# Reshaping a minibinder for a response regulator

A phenylalanine projects its oily ring from a helix of the target, a response regulator transcription factor from Gammaproteobacteria. The site runs from there across a loop and a strand to a further helical stretch. Facing it is a two-helix, 70-residue minibinder.

Target sequence: MKILIADDERLARERLERMVTQFGDAEVVASVADGETLWQALEQEVPDIVLLDIDMPGEDGVEIGARLAELDWPPAVIYVTAHPQHALRAFSTHAVDYLLKPVSLEHLRAAVAAAGRMTRAQDQRRREEGRLVARVGRTVEVLPAQSVIWFEADEKYVTAHLAEGERVLDLSLRQIEDRVGDAFLRVHRSALVAKSCIERLEHDADGQHWLHLSGYLRPVEVSRRQLRLVRAWLAGEPVA

Starting binder: SREREERRQRRIAELEAQIRRVFVKILAVQEALNSGKLGDEEYARAMERYYRLKDENVDLMIQLLEAKNQ

Structure prediction before any mutation:
Amino acid sequence: MKILIADDERLARERLERMVTQFGDAEVVASVADGETLWQALEQEVPDIVLLDIDMPGEDGVEIGARLAELDWPPAVIYVTAHPQHALRAFSTHAVDYLLKPVSLEHLRAAVAAAGRMTRAQDQRRREEGRLVARVGRTVEVLPAQSVIWFEADEKYVTAHLAEGERVLDLSLRQIEDRVGDAFLRVHRSALVAKSCIERLEHDADGQHWLHLSGYLRPVEVSRRQLRLVRAWLAGEPVA
Amino acid sequence: SREREERRQRRIAELEAQIRRVFVKILAVQEALNSGKLGDEEYARAMERYYRLKDENVDLMIQLLEAKNQ
């Protein structure tokens, strides 16, 4: 888990950093003193969790929390403050927790564990939405899985084949299979095809099996190992 | 339709009310834990309640996330 710490007091930031390093599954990716540097850090990397002090100079922490909640992919916010009187304002920003200073290791661990559950639930929903991130040159593109006809693995990369071109992914075929779920069928150790695009299976003179896909000009080889699964799908049987 | 949207908004409001009540309980238990006035057994029970309330809060927040995205 990636954690950003925002507090204007250096000793408070350092104490929280030391506590977080004791949580074997978490790391501090930024430690900032104000809202301006917080927003600059988010431009580089969006954290999973923000530990947010309310009493920072400039933009107050509850206003920052409200703006964080409006992001497309909001981090989980845990307020850390000396002031209990802001709790109702903090609640309106849908924070995961509100911790009073001084923060004990036990209380911080509980808050971070709870925030981690929220983050994992959001990640699961993102996977259910079928979104992939493709690298296009030096830029990053969001690729809807439903636009993909099939994925091809080679020695170094996985290529997503669409009706209008190709996209190279930094994911393994297994990682893609885990993310796209039941909409796709593994037909070869190097090929994952959209079930909705499967039109017919061909057996050639050399004993090889080829799967014809709607919207794609070339057939895709089906391995002998996967042939039974492909036949079951074509027969209308449920396949995982 | 308008009726489906009205039910969705009522569900959201109910979840927000439940989260608010749990949040207030969490603050109260946290105050007790930080007071220095609890004996060992009382402290252990309060910590157990604190963990249960945090789990309940996250469960409700996940339900709220789901309701808002329907």

All structures and binding outcomes here are computed, and none has been tested experimentally. Each mutant is made from the baseline, the best design so far, and compared with it.

## M61→K

Problem: What does M61→K do in the binder's second helix?

Solution: Predicted binding is about the same, so the baseline stays. Methionine lies against the target's loop at H94, A95 and V96. Lysine instead touches T93 and M118 and hydrogen-bonds to the A95 backbone, so its long chain may offer a fair substitute.

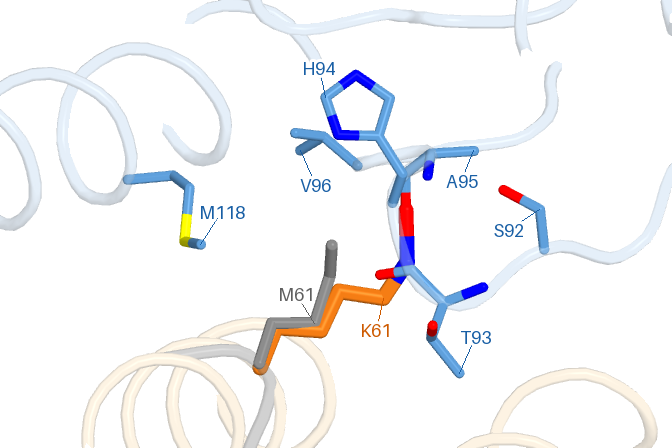
M61→K near target A95, V96 and M118, with the old side chain gray, the new one orange and the target's residues blue. Throughout, dashed lines are the polar contacts of just the one model drawn; the description keeps to bonds found in a majority of the models.

## E31→M

Problem: How does E31→M, in the first helix, fare?

Solution: The mutant is an equally good predicted binder and is not kept. Glutamate has no lasting contact with the target, and methionine only grazes target L100, probably too lightly to matter.

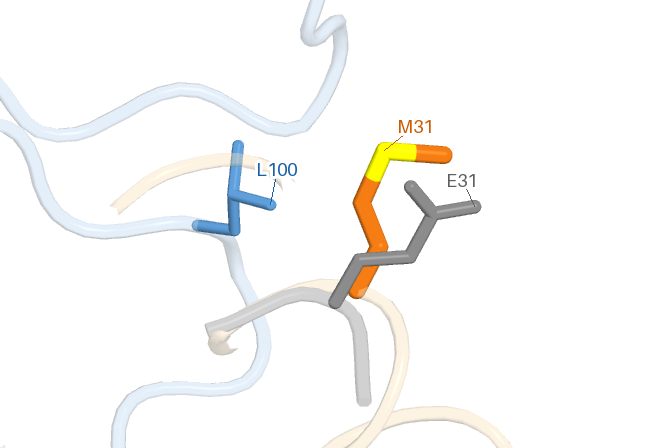
E31→M beside target L100.

## D59→F

Problem: What follows from D59→F in the second helix?

Solution: This is a poorer predicted binder. Aspartate forms a salt bridge with target R117, whereas phenylalanine finds no stable partner. Binder N69 also leaves target R125. Losing the charge pair is the likely cost.

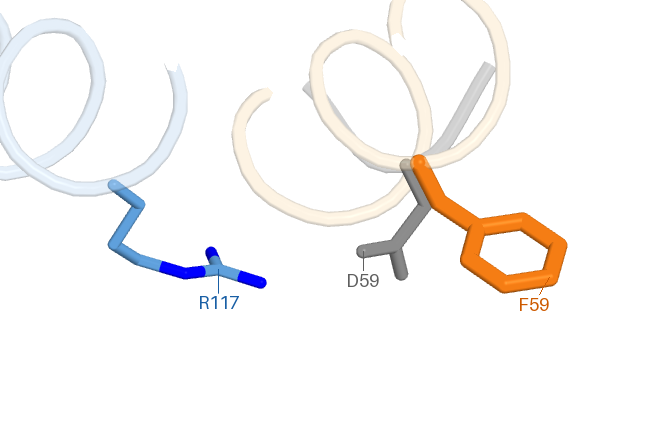
D59→F beside target R117.

## F23→L

Problem: Does F23→L, in the first helix, change the prediction?

Solution: It yields a comparable predicted binder, and F23 stays. The ring rests against target A87, F91 and Y98; leucine retains the last two and trades A87 for L88. This oily patch seems to accept either hydrophobic shape.

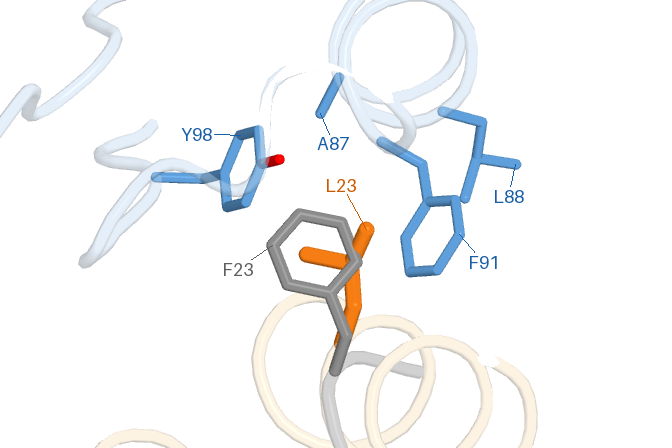
F23→L among target A87, L88, F91 and Y98.

## Y51→L

Problem: What is the effect of Y51→L in the second helix?

Solution: The mutant is a better predicted binder and becomes the baseline. Tyrosine presses against target A110, which leucine merely brushes. The contacts do not explain the gain, though leucine may sit more comfortably in the helix.

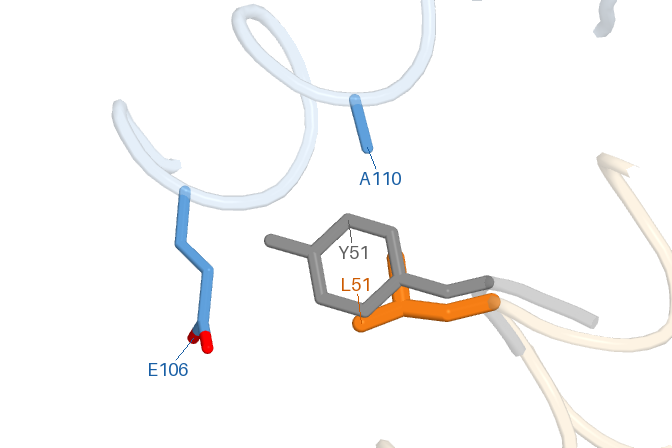
Y51→L near target E106 and A110.

## M47→Q

Problem: How does M47→Q, in the same helix, compare?

Solution: It is neither a better nor a poorer predicted binder, so M47 remains. Methionine leans on target E106 and H107, while glutamine hydrogen-bonds to E106. On this polar surface, a hydrogen bond apparently makes up for lost packing.

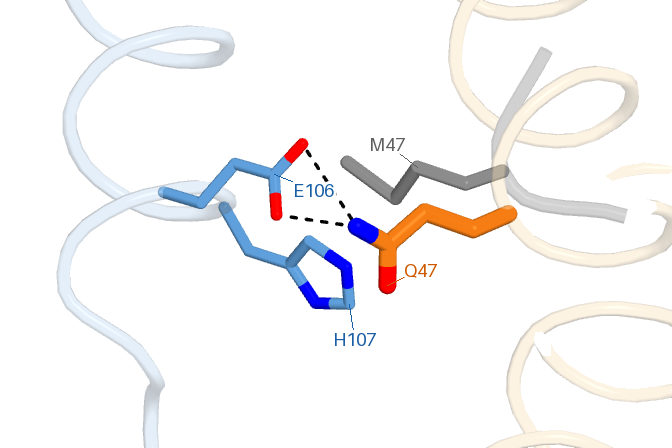
M47→Q beside target E106 and H107.

## V58→K

Problem: What happens with V58→K, midway along the second helix?

Solution: The result is a far poorer predicted binder. Valine nestles against target A114 and R117; with lysine, the binder cannot be placed reliably. A long, positive side chain probably fits badly in a tight spot beside an arginine.

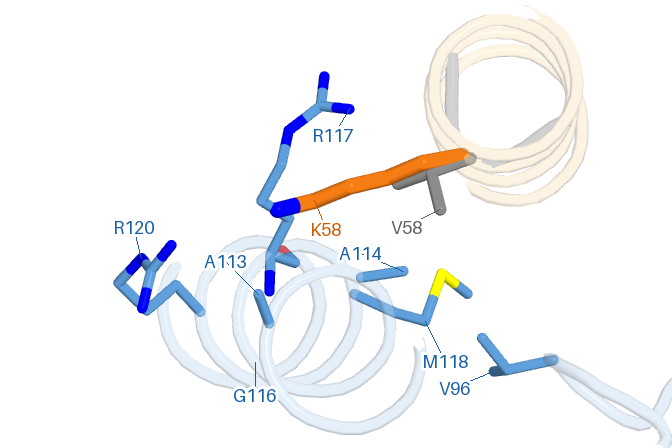
V58→K, laid onto the baseline's pose, near target V96, A114, R117 and M118.

## K54→Y

Problem: What comes of K54→Y, one helical turn earlier?

Solution: This mutant is a much poorer predicted binder. Lysine forms a salt bridge with D97 on the target's strand and touches A110. With tyrosine, the binder's position is too uncertain to read contacts from. The lost charge, the added bulk or both could be responsible.

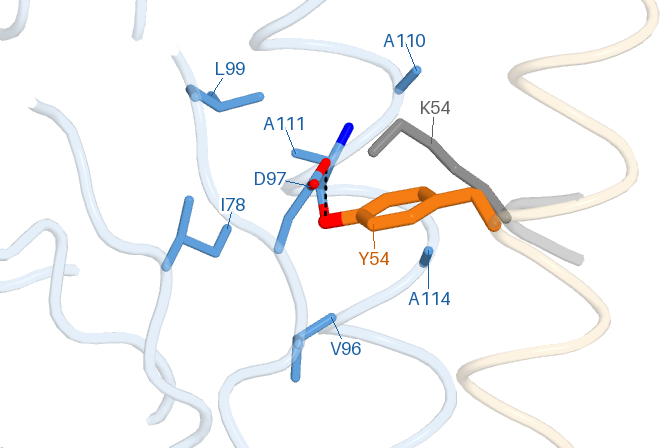
K54→Y near target D97, L99, A110 and A114.

## M61→V

Problem: How does the binder respond to M61→V?

Solution: It becomes a poorer predicted binder. In the current baseline, methionine spans target V96 and M118, but valine reaches only M118. New contacts nearby, including binder L64 with target H94, do not compensate. Since lysine is tolerated here, reach may matter more than a wholly hydrophobic side chain.

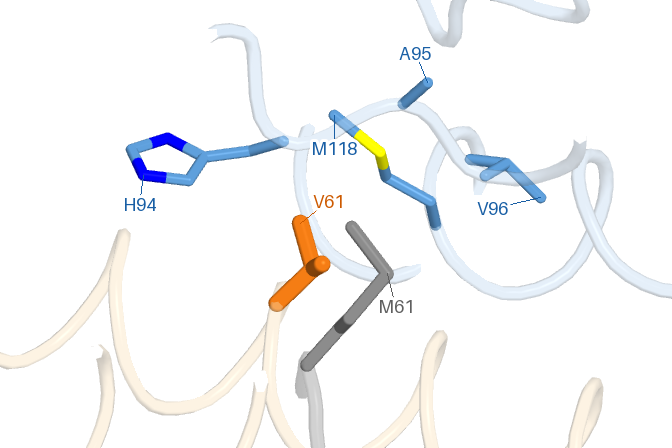
M61→V near target V96 and M118.

## I19→F

Problem: What does I19→F bring to the first helix?

Solution: A poorer predicted binder results. Isoleucine contacts target F91, and phenylalanine extends to H94 as well. Meanwhile, binder N57 loses its hydrogen bond to the target's V96 backbone. The larger ring may disturb the fit along that loop.

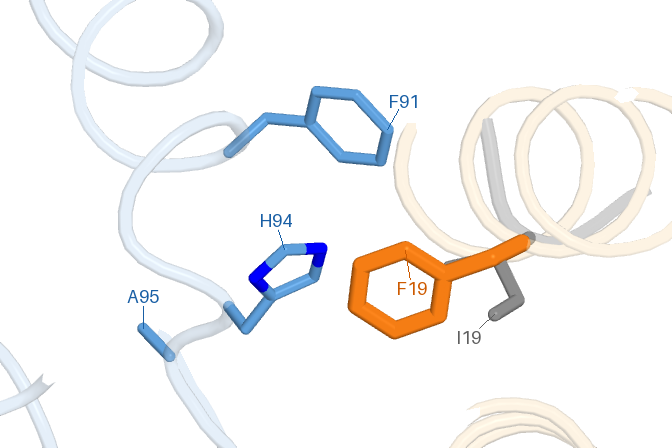
I19→F near target F91 and H94.

## N57→L

Problem: Where does N57→L, in the second helix, leave the design?

Solution: It is a poorer predicted binder than the baseline. Asparagine hydrogen-bonds to the backbone of target V96, which leucine can only skim. Binder Y50 shifts from target H107 to D97, and binder F23 loses target A87 and Y98. Exposed backbone probably suits a polar neighbor, though the wider rearrangement may also contribute.

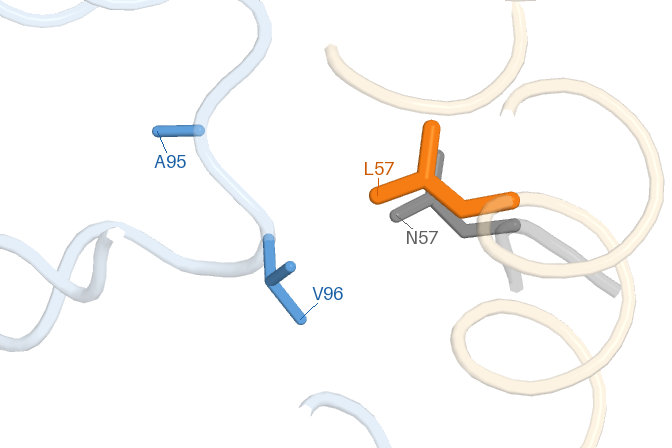
N57→L beside target A95 and V96.

## I62→T

Problem: What difference does I62→T make in the second helix?

Solution: It gives a far poorer predicted binder. Isoleucine sits against target A121, whereas the smaller, polar threonine makes only a glancing contact with M118. Binder D59 loses its salt bridge to target R117, and binder M61 and L65 lose target V96 and M118, respectively. Isoleucine seems to steady this whole stretch.

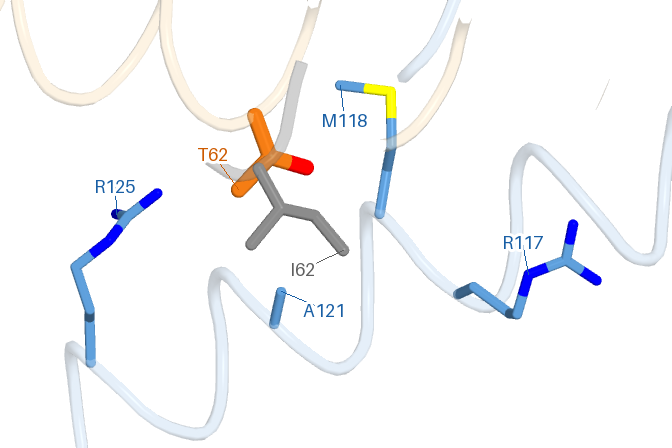
I62→T near target R117, M118 and A121.

## R20→F and N69→S

Problem: What do R20→F, in the first helix, and N69→S, at the end of the second, do together?

Solution: They make a better predicted binder, and both enter the baseline. Position 20 still contacts target F91, and position 69 still contacts target R125. Binder F23 and L27 gain target L88, although L27 loses Y98, and binder Q30 gains packing against target L100. An aromatic ring plausibly suits the oily patch, but neither replacement is tested alone, so neither can take the credit.

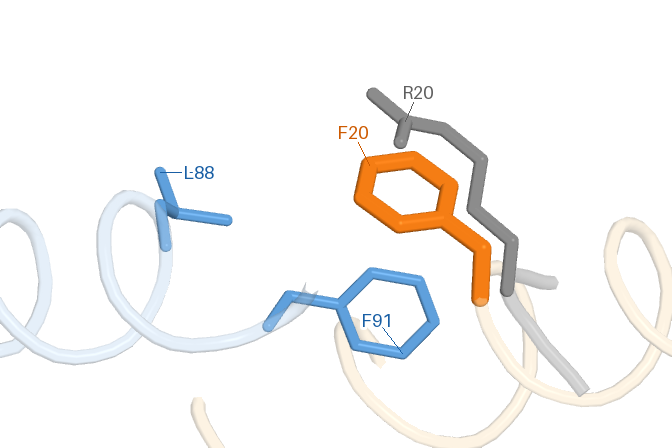
R20→F beside target L88 and F91.

## L27→I and M61→N

Problem: How does the design fare with L27→I in the first helix and M61→N in the second?

Solution: The pair produces a much poorer predicted binder. Leucine touches target A87, L88 and L100, while isoleucine holds only A87. Asparagine, like valine before it, keeps target M118 but misses V96. Both helices lose hydrophobic contact, and the share due to each replacement is unknown.

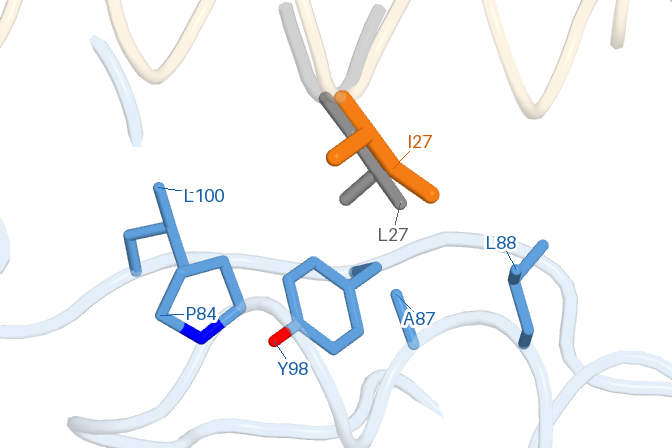
L27→I near target A87, L88 and L100.

## L33→Q

Problem: What does L33→Q do in the first helix?

Solution: This mutant is a better predicted binder and is carried forward. Leucine rests against target H107; glutamine keeps that contact and adds a hydrogen bond, a likely source of the gain. Binder N34 also picks up target P102. The gain comes despite the loss of hydrogen bonds from binder Y43 to target E106 and from binder N57 to target V96, so the latter bond appears dispensable here.

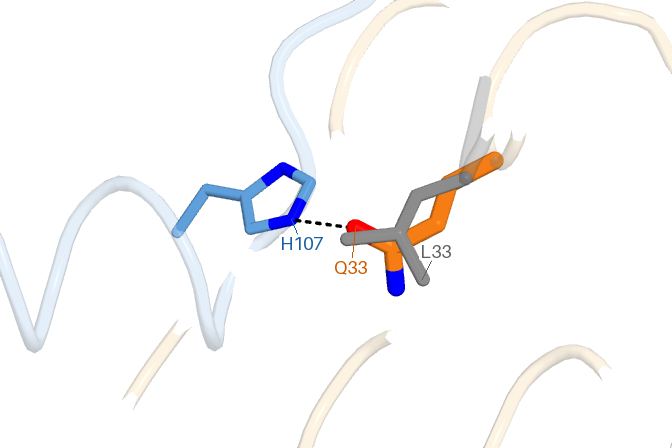
L33→Q beside target H107.

## What this target wants from a binder

The best design carries R20→F, L33→Q, Y51→L and N69→S. It is a far better predicted binder than the starting design, with a confidently modelled interface.

Final binder: SREREERRQRRIAELEAQIFRVFVKILAVQEAQNSGKLGDEEYARAMERYLRLKDENVDLMIQLLEAKSQ

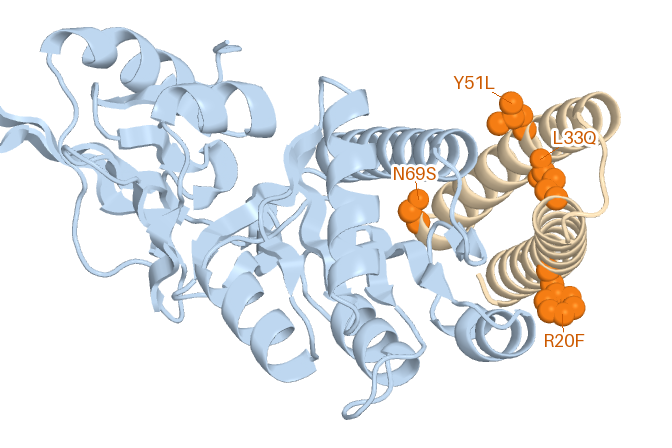
The final complex, with the target pale blue, the binder pale orange and the side chains that differ from the start as orange spheres.

On the first helix, the predictions favor hydrophobic side chains at binder positions 19, 20, 23 and 27, covering the target's patch of A87, L88, F91 and Y98. Leucine can serve at 23, but isoleucine is preferred to phenylalanine at 19. Further along, polar amides suit the site: binder Q30 and N34 hydrogen-bond to the target's backbone between Y98 and K101, and Q33 to H107.

On the second helix, they favor complementary charges, with binder K54 facing target D97 and binder D55 and D59 facing target R117. Among these lie a compact hydrophobic V58, a long side chain at 61 and a bulky hydrophobic I62. Leucine is preferred to tyrosine at 51, and asparagine to leucine at 57.

The predictions weigh against swapping K54 or D59 for aromatic rings, putting lysine at 58, shortening 61, or making 62 small and polar.